# Fitting a minibinder to a phage portal protein

A tyrosine sits on a loop of a phage portal protein from Bacillota, offering an aromatic ring and a hydroxyl group to any partner. With nearby strands, loops and a helical surface, it forms the site for a 73-residue minibinder.

Target sequence, possibly one domain of the protein: MTSKIKNAVTKAIHNLFGDDYAVYTAYTEQGFSEPCFIVEMFPLNVQSTNSFLDDETQTVRIRYVPKDISQDEFIDVAEKLRNLFLYNPLVLSDGMRIRSFSIDFSLENYTLVTELVYNYTIKVRNESTYDKAEDLILGGDL

Starting binder: GPLPPLPIRFRGGQMDLLARTAEILEFVAKAAKEPPSEAAIAEYRRKAKALYELMNPEQQRPFARFLREVAEQ

Predicted complex (target, then binder):
Amino acid sequence: MTSKIKNAVTKAIHNLFGDDYAVYTAYTEQGFSEPCFIVEMFPLNVQSTNSFLDDETQTVRIRYVPKDISQDEFIDVAEKLRNLFLYNPLVLSDGMRIRSFSIDFSLENYTLVTELVYNYTIKVRNESTYDKAEDLILGGDL
Amino acid sequence: GPLPPLPIRFRGGQMDLLARTAEILEFVAKAAKEPPSEAAIAEYRRKAKALYELMNPEQQRPFARFLREVAEQ
Repeated sequence: MTSKIKNAVTKAIHNLFGDDYAVYTAYTEQGFSEPCFIVEMFPLNVQSTNSFLDDETQTVRIRYVPKDISQDEFIDVAEKLRNLFLYNPLVLSDGMRIRSFSIDFSLENYTLVTELVYNYTIKVRNESTYDKAEDLILGGDL
Repeated sequence: GPLPPLPIRFRGGQMDLLARTAEILEFVAKAAKEPPSEAAIAEYRRKAKALYELMNPEQQRPFARFLREVAEQ
């Protein structure tokens, strides 16, 4: 799930901001080209619900590194990120749709930091006997 | 010199507060490159005071530290 979320977030940022803004997911020896976004995935939190389902929490941090420190750019980027991620589900490569119901911003070291929290349930095992209650849980197969 | 840090968190509904804080950061970054006029400093101080009064305590503490560090430069 972590890789699917990272790729979906990265793709969403790239589609919205275009080629003028590089999107990084890891440190490079060449450093970062400004302006850019740095997408960081926090350690995945996993809690087993039963033998077939896990509840996962994935926090995503998006750091916008400006070329020049500008009120207008910080506002524009923050509003675009809010609209992109808070008001729309994230669509993963497997077709799964997840939502963050909150968005937090900070201005750290003259960068805009945005944090999203995704909480979702996944099916971790198929069962040969049918149990409709477990199959109706969101994020599972029906 | 190095610019003072400002680790303030804003909820998604605090876009006006974020915008005003970004304005302060822009002023400080420009002032580090070229000394501002006395009139610009006075306006900055007025805006910073007004902004501080709109913040909650968790935001006010790091903002006050930031303003003190800026004044020491």

All structures and binding outcomes here are computational predictions, and none has been measured. Each trial makes one mutation in the parent, the best binder so far.

## 1. What does Met15Glu do?

The binder's Met15, in its first helix, rests against target Ala78, Glu79 and Phe105.

Result: Computed binding drops sharply, and no reliable pose emerges. A carboxylate probably suits neither the nonpolar patch nor the target's acidic Glu79.

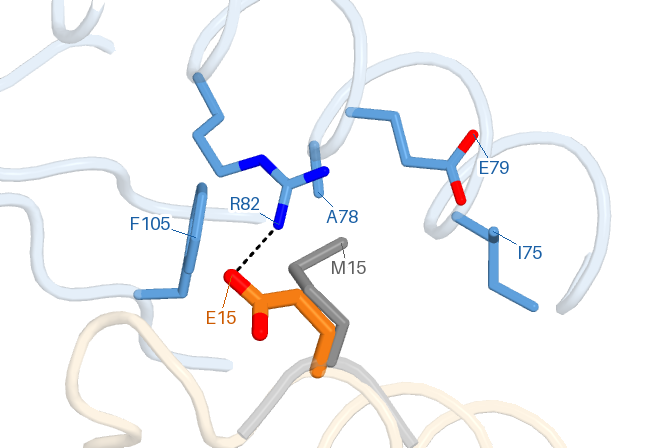
Met15Glu, with the old side chain gray, the new one orange, and target Ile75, Ala78, Glu79, Arg82 and Phe105 blue. The close-ups each come from a single predicted structure, whose polar contacts are dashed; the text follows the consensus of the predictions, so the two can differ.

## 2. How does Leu25Arg fare?

Farther along that helix, Leu25 touches target Leu107 and the loop tyrosine, Tyr110.

Result: The modelled interface deteriorates. Arginine hydrogen-bonds to the target's Asn109 backbone but leaves Tyr110, and the helix loses contacts with target residues 69 to 71. Accommodating a long, charged side chain may shift it.

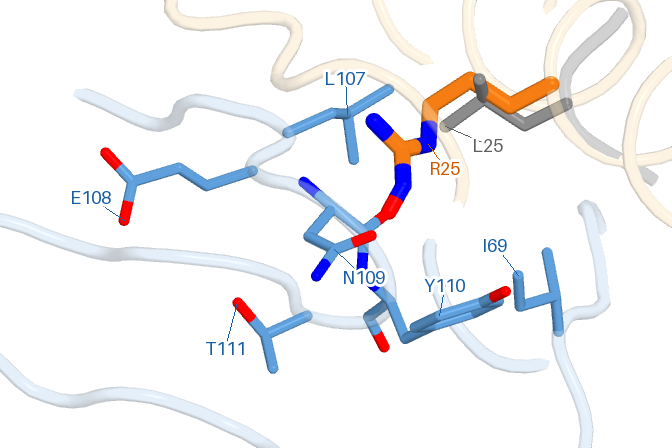
Leu25Arg beside target Leu107, Asn109 and Tyr110.

## 3. What happens with Met15Trp?

A broad indole replaces the flexible methionine lying against target Ala78, Glu79 and Phe105.

Result: Computed binding goes up, and this becomes the parent. Tryptophan keeps those partners and plausibly covers them more fully, although binder Arg9 loses its salt bridge to target Asp104.

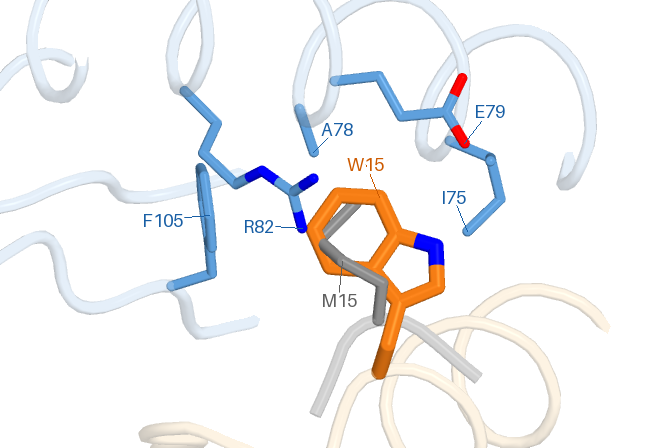
Met15Trp with target Ala78, Glu79 and Phe105.

## 4. Does Ala64Glu matter?

Ala64, in the binder's third helix, has no consistent target contact.

Result: Computed binding is essentially unchanged, so the parent stays. Glutamate finds no steady partner either, probably because it lies too far away.

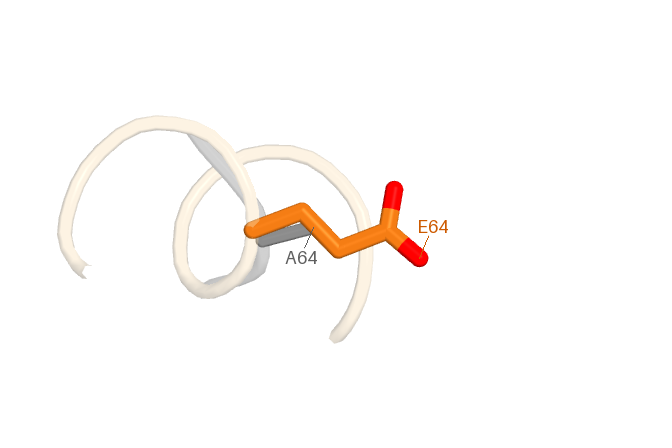
Ala64Glu, with no target residue close enough to draw.

## 5. What follows from Glu26Leu?

Binder Glu26 touches target Ile69 and Ser70 and hydrogen-bonds to the backbone of Gln71.

Result: The mutant is far inferior by the score and cannot be placed with confidence. Leucine's side chain cannot accept that hydrogen bond, which may anchor the helix.

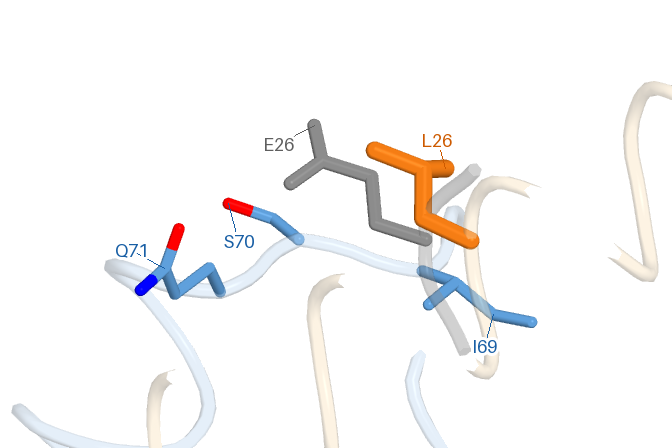
Glu26Leu near target Ile69, Ser70 and Gln71.

## 6. What does Leu25Ala change?

This mutation trims the leucine contacting target Leu107 and Tyr110 to a methyl group.

Result: Computed binding goes down. Alanine retains only Tyr110 of that pair, whereas arginine retains only Leu107, suggesting that leucine's value lies in reaching both.

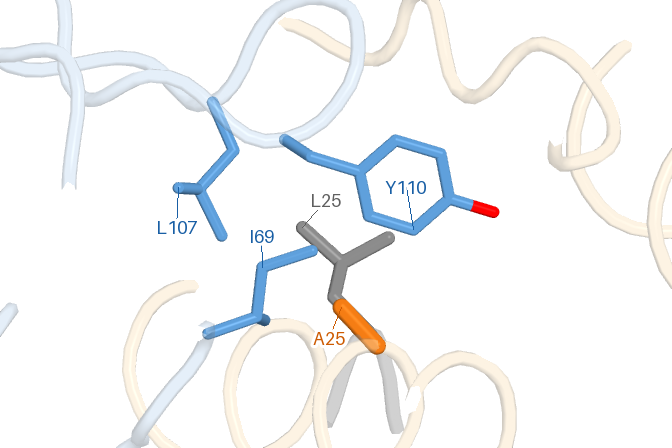
Leu25Ala with target Ile69, Leu107 and Tyr110.

## 7. How does Val28Trp compare?

Binder Val28 only grazes target Tyr110, and tryptophan brings much more surface.

Result: The modelled interface deteriorates badly, with no dependable binding pose. The indole may be too bulky here.

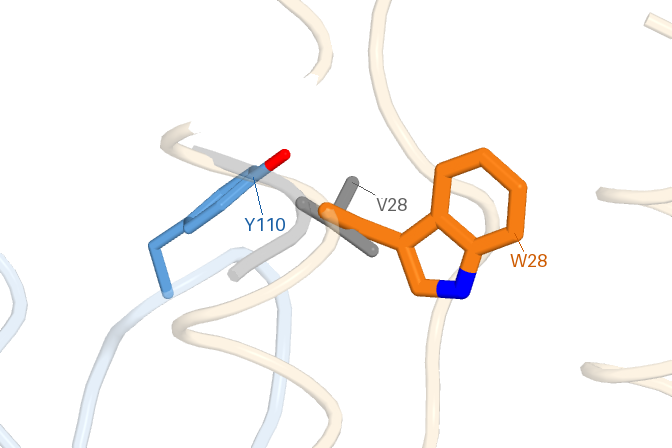
Val28Trp beside target Tyr110.

## 8. What comes of Ala29Val?

The binder's Ala29 sets its methyl group against target Ile69.

Result: Valine is inferior by the score. It touches the same residue, so the contacts offer no explanation, though its branched shape generally suits helices less well.

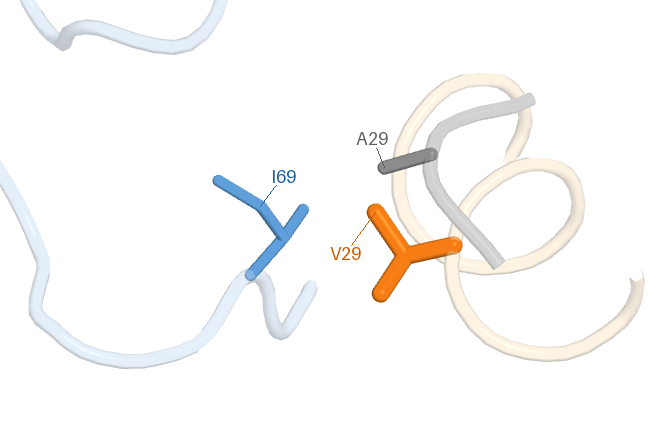
Ala29Val next to target Ile69.

## 9. What about Ala22Val?

The same substitution now falls on binder Ala22, which lies against target Gln71 and Phe74.

Result: Computed binding falls steeply, and the pose becomes uncertain. The helix probably approaches the target too closely for extra methyl groups.

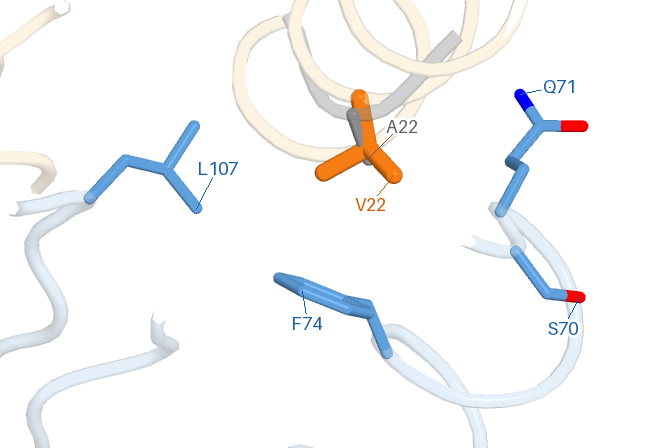
Ala22Val among target Ser70, Gln71, Phe74 and Leu107.

## 10. What does Trp15Leu do?

A smaller aliphatic side chain replaces the tryptophan covering target Ala78, Glu79 and Phe105.

Result: The modelled interface deteriorates. Leucine picks up target Arg82 but loses Ala78, and binder Glu26 loses its hydrogen bond. Leucine seems to fill this patch less well.

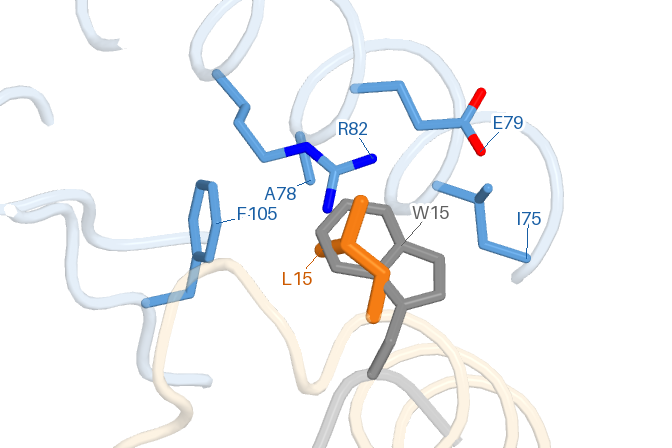
Trp15Leu with target Ala78, Glu79, Arg82 and Phe105.

## 11. Does Gln14Asp matter?

Gln14, in the loop just before the binder's first helix, makes no lasting target contact.

Result: Aspartate is superior by the score and joins Trp15 in the parent. It also lacks a steady partner, so contacts do not explain the gain. It might cap the start of the helix, as aspartate often does.

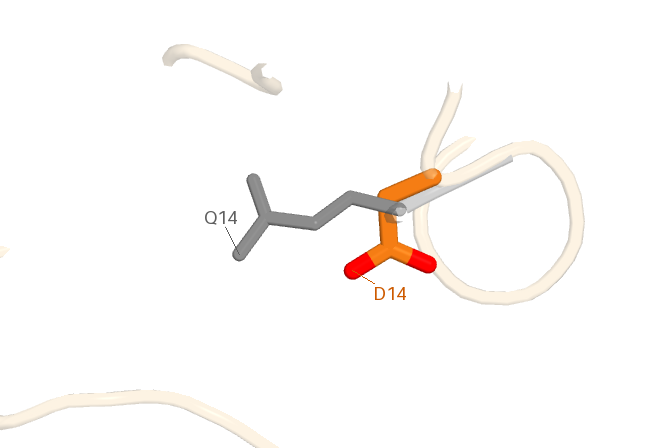
Gln14Asp, with no target residue near enough to show.

## 12. How does Trp15Leu fare alongside Asp14?

In the new parent, Trp15 touches target Ala78, Glu79, Arg82 and Phe105.

Result: Computed binding goes down sharply. Leucine keeps only Phe105 of these partners, and new backbone hydrogen bonds from binder Gly12 and Gly13 apparently cannot replace the lost coverage.

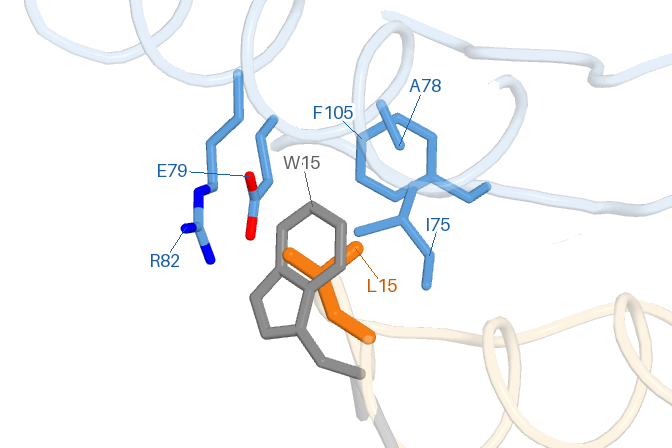
Trp15Leu beside target Ala78, Glu79, Arg82 and Phe105.

## 13. What happens with Ala19Leu?

Binder Ala19 touches target Ile75, while its backbone hydrogen-bonds to target Gln71.

Result: The mutant is inferior by the score. Both contacts survive and others appear at target Glu108 and Asn109, but binder Ile8 and Phe10 lose their backbone bonds to the target strand. Added bulk may tilt the binder.

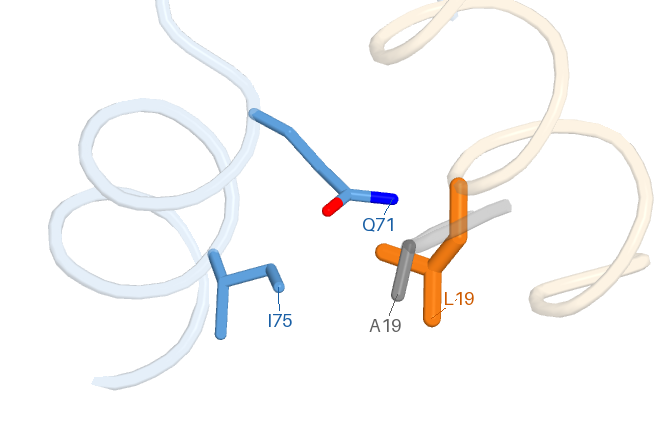
Ala19Leu with target Gln71 and Ile75.

## 14. What does Phe66Trp change?

From the binder's third helix, Phe66 just brushes target Tyr110.

Result: Computed binding declines, even though tryptophan now presses against the tyrosine and hydrogen-bonds to it. The contacts leave this unexplained.

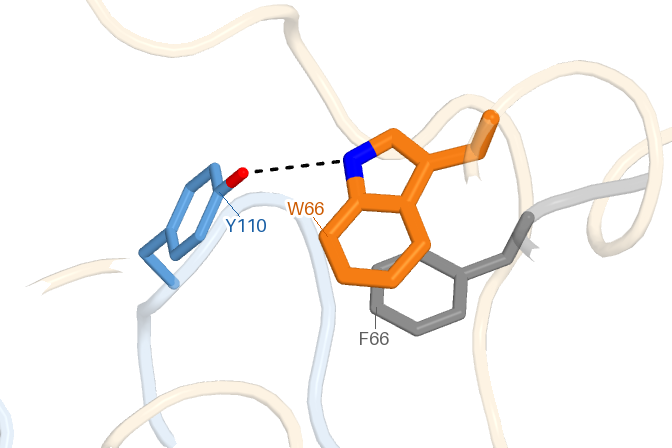
Phe66Trp near target Tyr110.

## 15. How does Val28His compare?

A polar ring replaces the valine that skims target Tyr110.

Result: The modelled interface deteriorates markedly. Histidine scarcely engages the tyrosine, while binder Pro4 and Ile8 lose hydrogen bonds to target Tyr110 and Leu107, respectively. As with tryptophan, a larger side chain may disturb nearby packing.

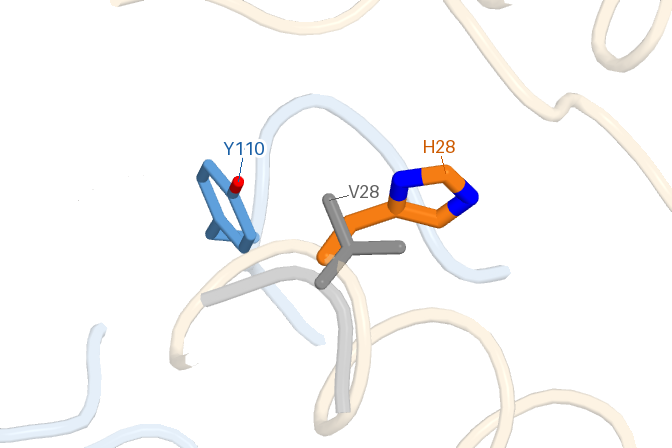
Val28His beside target Tyr110.

## 16. What comes of Pro5Phe?

Pro5, in the binder's opening loop, makes only glancing contact with target Asn109.

Result: Phenylalanine is inferior by the score, despite resting against target Glu108 and Asn109. These polar partners may offer too little to offset losing proline's rigidity.

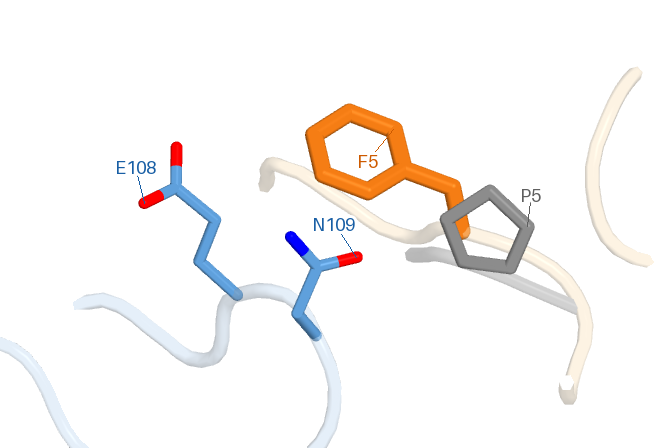
Pro5Phe with target Glu108 and Asn109.

## 17. What follows from Trp15Asp?

A short acid replaces the indole spanning target Ala78, Glu79, Arg82 and Phe105.

Result: Computed binding plunges. Aspartate forms a salt bridge with target Arg82 but gives up the packing. Together with Met15Glu, this suggests that nonpolar coverage matters more here than charge pairing.

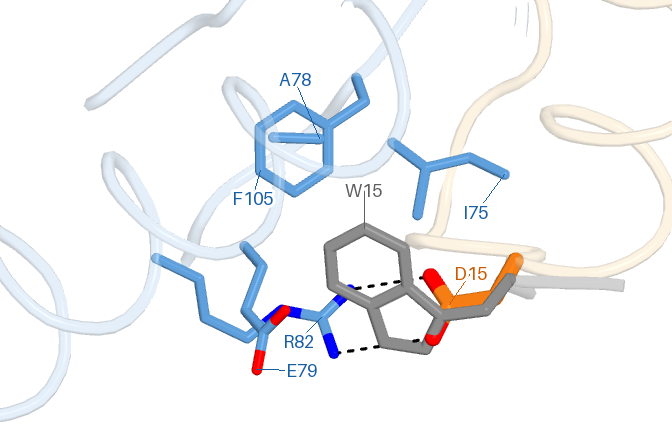
Trp15Asp among target Ala78, Glu79, Arg82 and Phe105.

## 18. What does Pro7Asn do?

Pro7, in the binder's strand, hardly reaches target Leu107 and Glu108.

Result: The modelled interface improves, and the mutation is kept. Asparagine contacts target Glu108 and hydrogen-bonds to the Asn109 backbone, as the backbone of binder Leu6 now does, although binder Leu18 loses target Ile75. Removing proline's constraint may let the strand pairing extend.

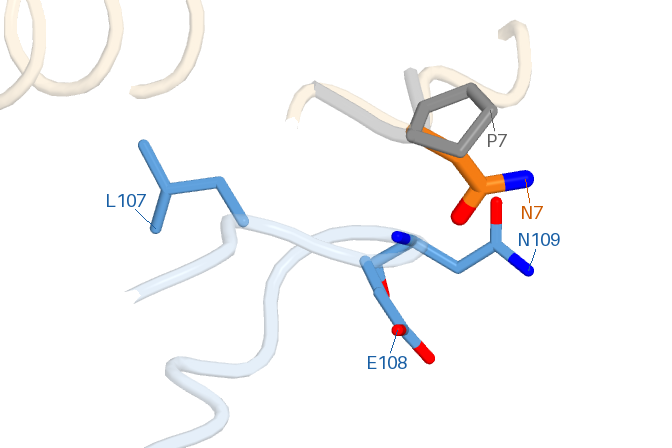
Pro7Asn alongside target Leu107, Glu108 and Asn109.

## What this target wants from a binder

The best design combines Pro7Asn, Gln14Asp and Met15Trp, and is far superior to the start by the score, with a confidently predicted interface.

Final binder: GPLPPLNIRFRGGDWDLLARTAEILEFVAKAAKEPPSEAAIAEYRRKAKALYELMNPEQQRPFARFLREVAEQ

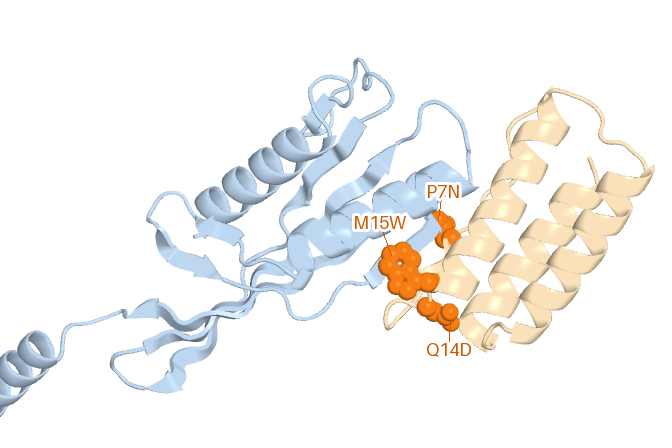
The final complex, with the target pale blue, the binder pale orange and side chains that differ from the start as orange spheres.

The predictions favor a paired strand beside a closely fitted helix. Binder Leu6, Ile8 and Phe10 make backbone hydrogen bonds with target Asn109, Leu107 and Phe105, and asparagine is preferred to proline at binder position 7.

On the binder's helix, they favor a large aromatic residue at 15 against target Phe105, preceded by aspartate at 14. Alanine suits 19, 22 and 29, and compact valine suits 28. Leucine at 25 spans target Leu107 and Tyr110, while glutamate at 26 supplies a hydrogen-bond acceptor for the target's Gln71 backbone.

The predictions argue against acids or leucine at binder position 15, arginine or alanine at 25, leucine at 26, and extra bulk at 19, 22, 28 or 29. Larger rings at 5 and 66 are also disfavored, as they add contacts yet lower computed binding.